The target is a PglD N-terminal domain-containing protein from a Rhodocyclaceae bacterium, possibly a single domain of it, with the sequence: MIDLFIIGAGGFGREVLDTVVQFNAVTPTYRVRGFIDDTMPAGTVVNGVAVAGDIAHLASLPDTPHALLAIADPVAKRRIVEATRHRVHFETLIHPTCLVSPFAHIGAGAIIQGYSLVAANARVGEHVTINAHSGVGHDAVVGPFCSIMSFCDLAGGSSVGELTFAGSGVKVLPKIRVADASFLCGGAIIMKDVPTSAKMIGNPARPIG

The starting design is a 67-residue minibinder: MTDLEKVKALALKYYEVASDGGNEEAEEIMQEIVDILEESDSLTDDEKKEAMDLIAKYMIDLYDHPQ

This is the structural model for those sequences.
Amino acid sequence: MIDLFIIGAGGFGREVLDTVVQFNAVTPTYRVRGFIDDTMPAGTVVNGVAVAGDIAHLASLPDTPHALLAIADPVAKRRIVEATRHRVHFETLIHPTCLVSPFAHIGAGAIIQGYSLVAANARVGEHVTINAHSGVGHDAVVGPFCSIMSFCDLAGGSSVGELTFAGSGVKVLPKIRVADASFLCGGAIIMKDVPTSAKMIGNPARPIG
Amino acid sequence: MTDLEKVKALALKYYEVASDGGNEEAEEIMQEIVDILEESDSLTDDEKKEAMDLIAKYMIDLYDHPQ
């Protein structure tokens, strides 16, 4: 059994705890030792699991603790990974209900929630979050630290650059390229390439800001 | 209220309503925000960026903060 911390005790962190419970029911692997949260006092109990401390506490533990990075904010994820460097081992967690092609690549630290699809020759980068009921189409690329919320469809051959956030229900059409650090508002239908740091909204999606 | 003040108030309301599970009302609020951002004659490019950064922060906060 691997001792495990969950970074983030908010709503997504509670969903990740559920995924660990469901993963263990199929393949007994993890012993959850606590949440790590910078905003809650140590000792706070969330769904039967105590907050053990903040990021500094986690990074101070001996023997390179194992953690899941249950944070939706892409920039916060990169900051936490950089702040902990090699002092924390970030686990990759794929919900047992996911369909993941044997020809796909999943980067270290990725969290893929239930009923999601990662199709043939798709490439999911490090520390990517794919929330429930989302699809990554054949040959699609999701850059590091992206957060793809629920009910998203990244169609075949599409790409989403690093540090991009896609709100629930976003669709990226085939072969469309979304550049780095973009923000795709929930429900947006991306029909044209998106430049770096753009914020997109609507159907068809257009830049705002 | 200026259009920037209206959008900021609506963004906070969106967050509060969505956090409480009022999904249909939250969608209506987001549509109102979009309408102001698209139709406003008074918002500068810098003000639009400020508004969208705040909206983005609230949308991400729905996933990361306690409910």

The site is built mostly from target loops. It runs from F12, at the start of a helix, past I71, A72 and D73, over a hydrophobic patch formed by M149, F165, F183 and C185, to a stretch containing K199, I201, R206 and I208. The binder covers most of it with its third helix, while its second helix lies near target R206 and I208.

All structures and outcomes here come from computational prediction, not from experiment. Each candidate is compared with the parent sequence, meaning the best design so far.

## Candidate 1: M52->Q

The change M52->Q, in the binder's third helix, is predicted to be tolerated, with an essentially unchanged rank. Methionine packs against target K199 and I208, whereas glutamine, similar in length but polar, hydrogen-bonds to the backbone of I208. Farther along, binder Y63 shifts from target A72 to G167, and binder D64 loses its contacts with target I71 and the D73 backbone. The gains and losses appear to balance, and the parent sequence stays.

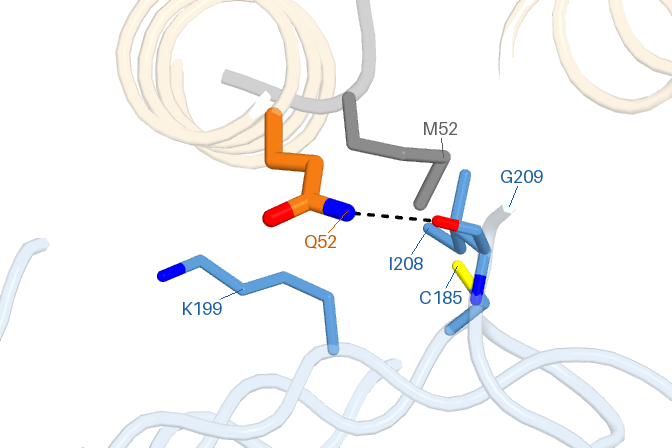
M52->Q near target C185, K199, I208 and G209, with the old side chain in gray, the new one in orange and target residues in blue. Throughout, dashed lines are the polar contacts of just the one model drawn; only those that persist from model to model count as bonds in the text.

## Candidate 2: L37->E

With L37->E in the second helix, the candidate ranks level with the parent sequence. Leucine's packing on target I208 gives way to a hydrogen bond from glutamate to the backbone of G209. Binder M52 also reaches target G209, and the backbone of binder P66 bonds to target R14. These contacts may compensate for the lost hydrophobic one, but the change is not kept.

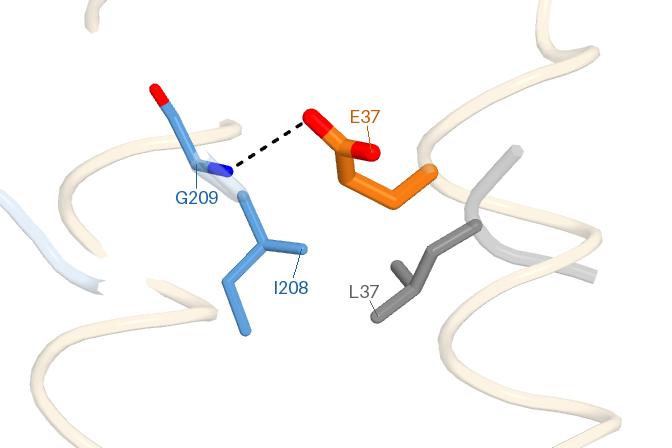
L37->E beside target I208 and G209.

## Candidate 3: V34->L

V34->L, also in the second helix, makes no appreciable difference to the ranking. Valine only grazes target I201 and R206, and the longer leucine reaches I208. The backbones of binder D64 and P66 gain hydrogen bonds to target G11 and R14, respectively, but binder Y63 leaves target A72, and D64 again loses target I71 and D73. Extra hydrophobic bulk brings no net benefit, so valine remains.

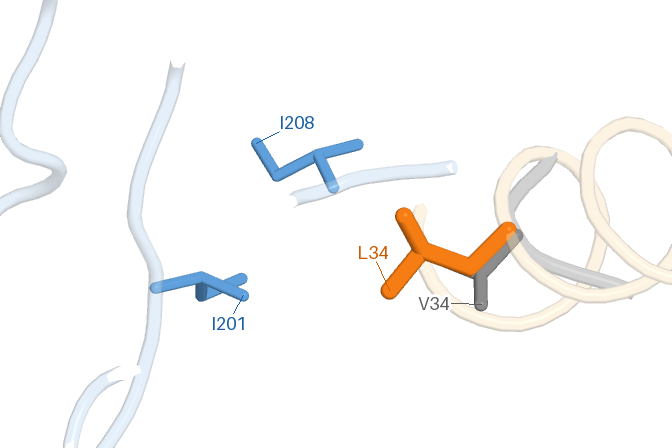
V34->L with target I201 and I208, the old binder superimposed on the new pose.

## Candidate 4: V34->D

The candidate carrying V34->D ranks far higher. Where valine makes only glancing contact, aspartate packs against target I201 and forms a salt bridge with R206, which also hydrogen-bonds to the binder backbone at this position. In addition, binder E38 packs against that arginine, and binder Y63 gains a backbone hydrogen bond with target G11.

The comparison with leucine suggests that this position benefits more from complementary charge than from size, since a short acidic side chain can pair with the nearby arginine. This candidate becomes the parent sequence.

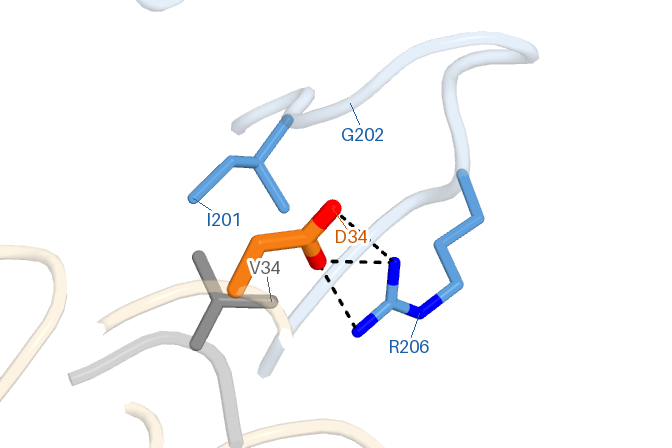
V34->D among target I201, G202 and R206.

## Candidate 5: D64->E

D64->E, at the end of the third helix, is predicted to be severely damaging. Aspartate rests against target I71 and A72 and hydrogen-bonds to the backbone of A72 and D73. Glutamate preserves the charge, those bonds and the A72 contact, losing only the packing on I71.

That loss hardly explains the result, because candidates 1 and 3 lose it too without penalty. One possibility is that the extra methylene group fits poorly where the carboxylate must sit close to the target backbone. Aspartate stays.

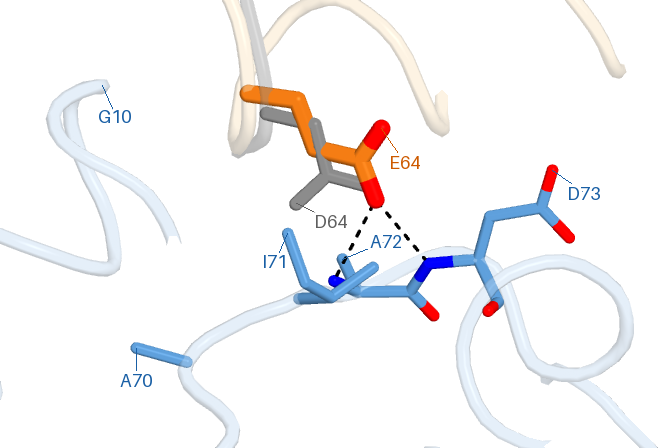
D64->E next to target G10, A70, I71, A72 and D73.

## Candidate 6: L37->A

Shortening the side chain with L37->A lowers the rank sharply. In the current parent sequence, leucine lightly touches target I201, R206 and I208, while alanine retains only a faint contact with I208. Leucine may fill space beside the binder's D34 salt bridge that a methyl group leaves open. The change is discarded.

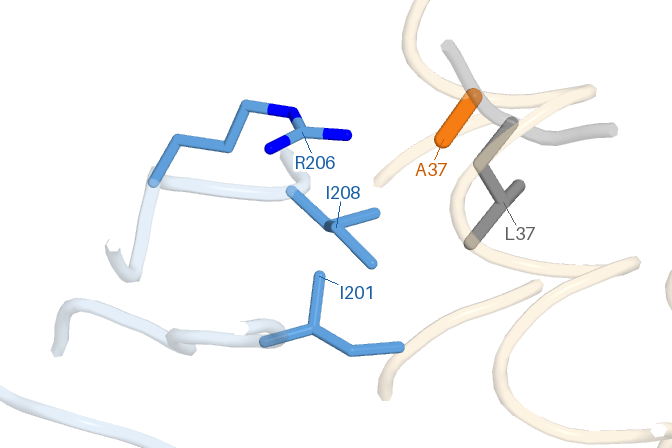
L37->A facing target I201, R206 and I208.

## Candidate 7: M30->Q

M30->Q, in the second helix, ranks far below the parent sequence. Both side chains merely brush target G186 and I201, so the direct contacts say little. A turn away, however, the backbone of binder D34 loses its hydrogen bond to target R206. Methionine may help seat this helix in a way that the polar amide cannot, and it is retained.

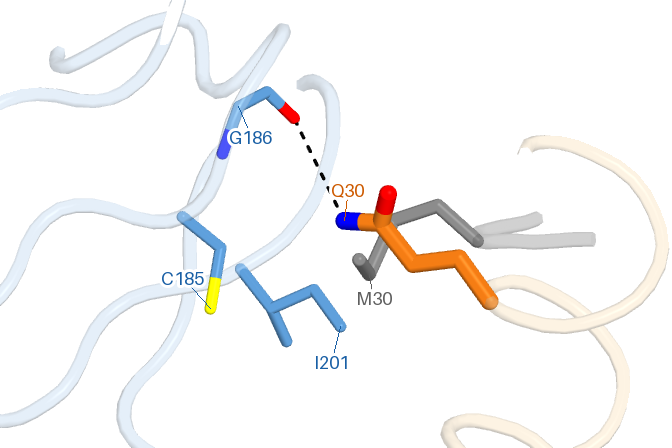
M30->Q near target C185, G186 and I201.

## Candidate 8: L37->V

The conservative substitution L37->V is predicted to be very damaging. Valine packs against target I208, in place of leucine's light contacts with I201, R206 and I208, and binder M52 gains a contact with target F183. Nothing here accounts clearly for so large a drop. Valine's shorter reach and lower helix propensity are plausible contributors. Leucine stays.

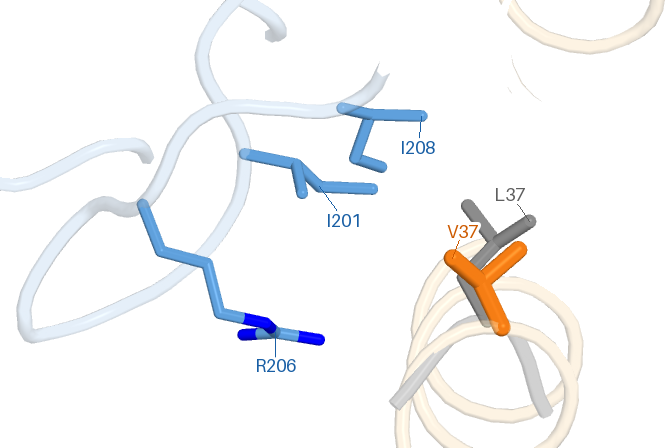
L37->V with target I201, R206 and I208.

## Candidate 9: D64->N

After D64->N, the design ranks much lower. Asparagine is nearly the size of aspartate but neutral, and it gives up the packing and hydrogen bonds along target I71 to D73, only grazing G10 and G11. The binder's tail rearranges too, with the H65 backbone bonding to target G11 and R14, and P66 leaving target M40.

Backbone NH groups are good partners for a carboxylate, so charge probably matters here, although glutamate shows that it is not sufficient. The parent sequence is unchanged.

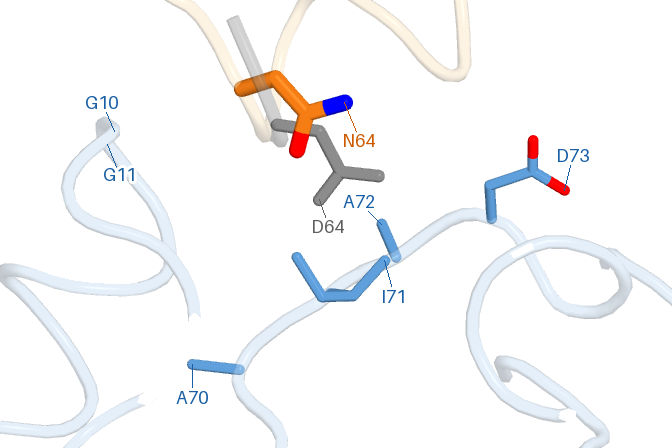
D64->N with target G10, G11, A70, I71, A72 and D73.

## Candidate 10: D53->W

D53->W, in the third helix, brings a steep fall in rank. Aspartate forms a salt bridge with target K199, whereas tryptophan finds no stable partner on the target. The likely cost is a charge pair surrendered for a large ring with nothing to bury itself against. Aspartate is kept.

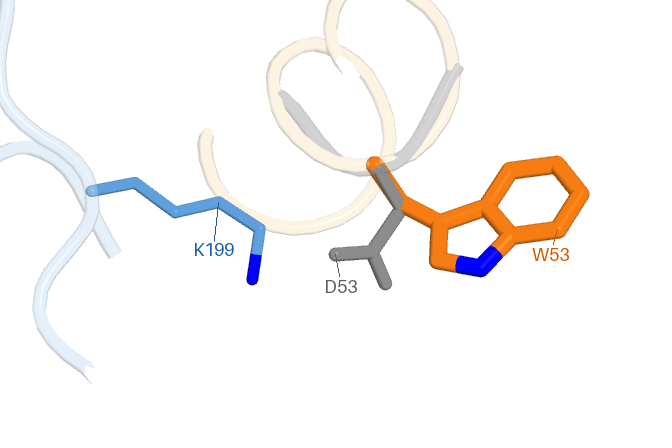
D53->W beside target K199.

## Candidate 11: D64->K

Reversing the charge with D64->K is predicted to be highly damaging. Lysine makes none of aspartate's contacts with target I71, A72 and D73, and only skims G10 and G11. Its ammonium group cannot accept hydrogen bonds from backbone NH groups, and its length probably suits the site poorly as well. The change is dropped.

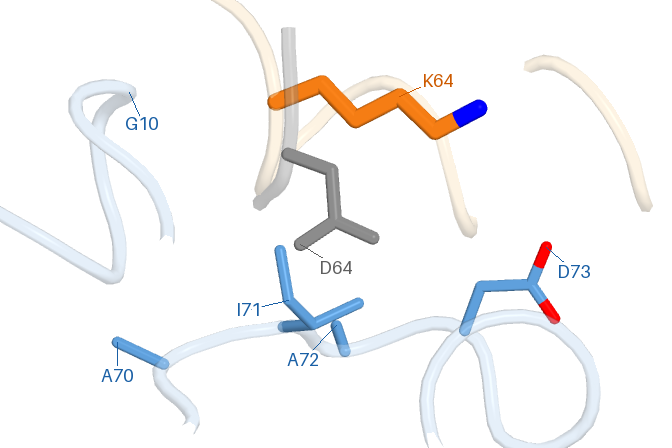
D64->K near target G10, A70, I71, A72 and D73.

## Candidate 12: D64->S

D64->S also ranks far lower. Serine loses aspartate's hold on target I71 to D73, leaving a marginal contact with G10. A small hydroxyl side chain apparently cannot substitute for the carboxylate. Together, the substitutions at this position suggest a need for both the charge and the length of aspartate, which remains in place.

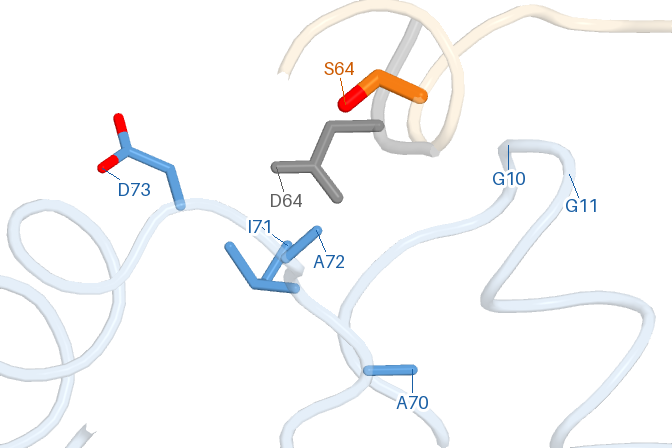
D64->S with target G10, G11, A70, I71, A72 and D73.

## Candidate 13: K48->Y

K48->Y, early in the third helix, ranks lower than the parent sequence. Lysine packs against target I208, presumably through its aliphatic stem, while tyrosine only brushes I208 and G209. The rigid ring may be less able than a flexible chain to settle against the isoleucine. Lysine is retained.

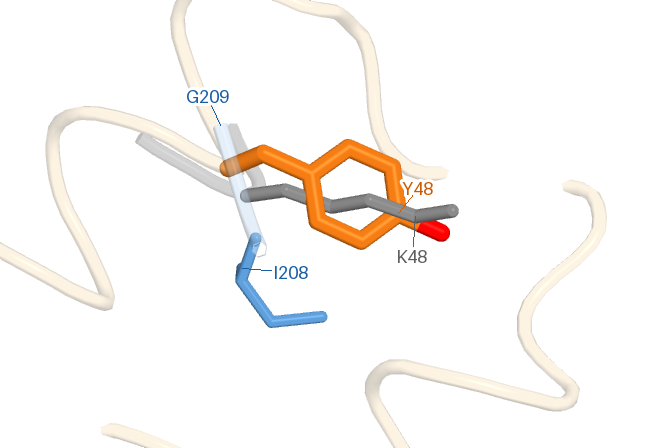
K48->Y beside target I208 and G209.

## Candidate 14: L37->H

L37->H is predicted to be strongly damaging. Leucine lies lightly against target I201, R206 and I208, but the histidine variant yields no reliable model of the complex, so its contacts cannot be interpreted. Leucine stays.

Alanine, valine and histidine all rank far below leucine once binder D34 is present. Glutamate is tolerated in the earlier V34 background, so these results do not establish that position 37 must be hydrophobic.

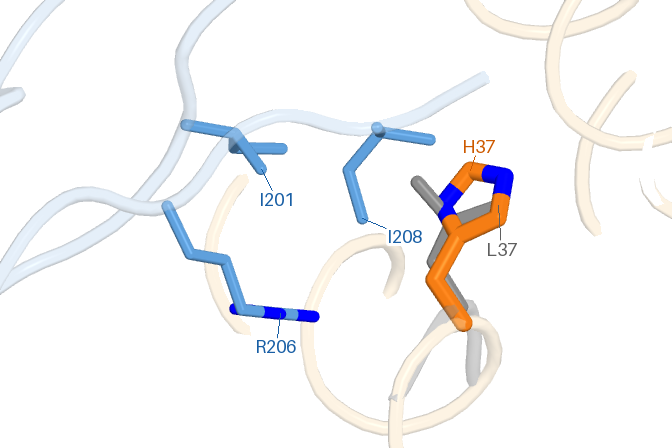
L37->H, with the variant overlaid on the earlier design's pose, near target I201, R206 and I208.

## Candidate 15: M59->E

M59->E, in the third helix, ranks higher. Methionine packs against target F183 and C185. Glutamate keeps both contacts, adds F165 and hydrogen-bonds to the backbone of G186, while binder M52 gains packing on target I201.

A charged residue can suit the edge of a hydrophobic patch if its methylene groups lie on the patch and its tip finds a polar partner, as seems to happen here. The change is carried forward.

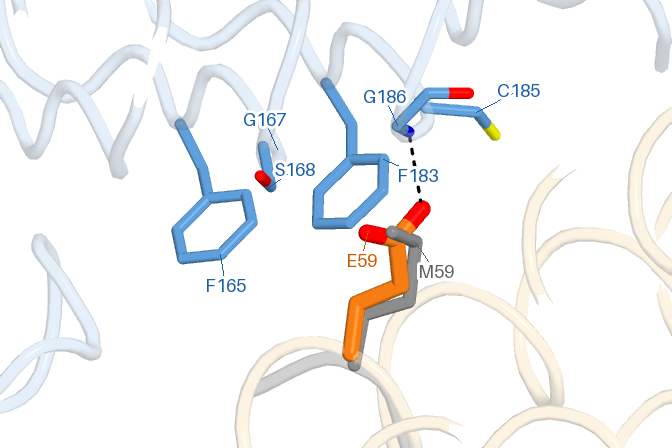
M59->E among target F165, G167, S168, F183, C185 and G186.

## What the target wants

The best design combines V34->D and M59->E, ranks far above the start and has a confidently predicted interface: MTDLEKVKALALKYYEVASDGGNEEAEEIMQEIDDILEESDSLTDDEKKEAMDLIAKYEIDLYDHPQ

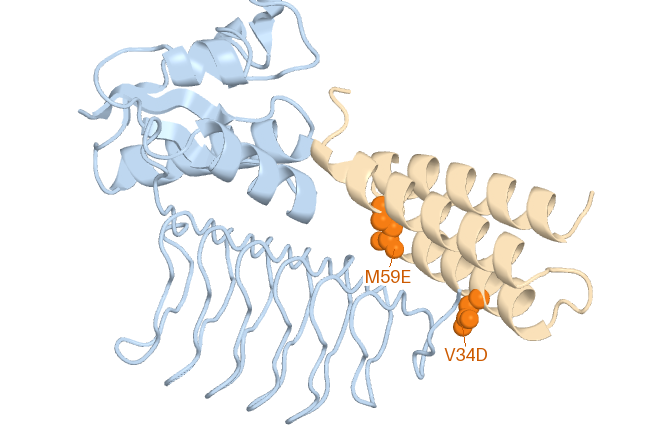
The final complex, with the target in pale blue, the binder in pale orange and the side chains that differ from the start as orange spheres.

The predictions favor acidic binder residues with specific partners: D34 with target R206, D53 with target K199, E59 with the backbone of target G186, and D64 with the backbone of target A72 and D73. Position 64 appears especially exacting, accepting none of glutamate, asparagine, lysine or serine.

Around these anchors, the models favor nonpolar packing. Binder A56, I60 and Y63 cover the patch around target F165 and F183, and the Y63 backbone bonds to target G11 and F12, although these binder positions are not varied here. Binder M30, L37, K48 and M52 rest on the surface around target I201 and I208. Of these, position 52 tolerates glutamine in the starting design.

The predictions disfavor shortening L37 or replacing it with histidine, putting glutamine at position 30, and introducing aromatic rings at 48 or 53. Even lightly contacting residues can matter, and the predicted gains come from placing a carboxylate where the target offers a charge or a backbone hydrogen bond.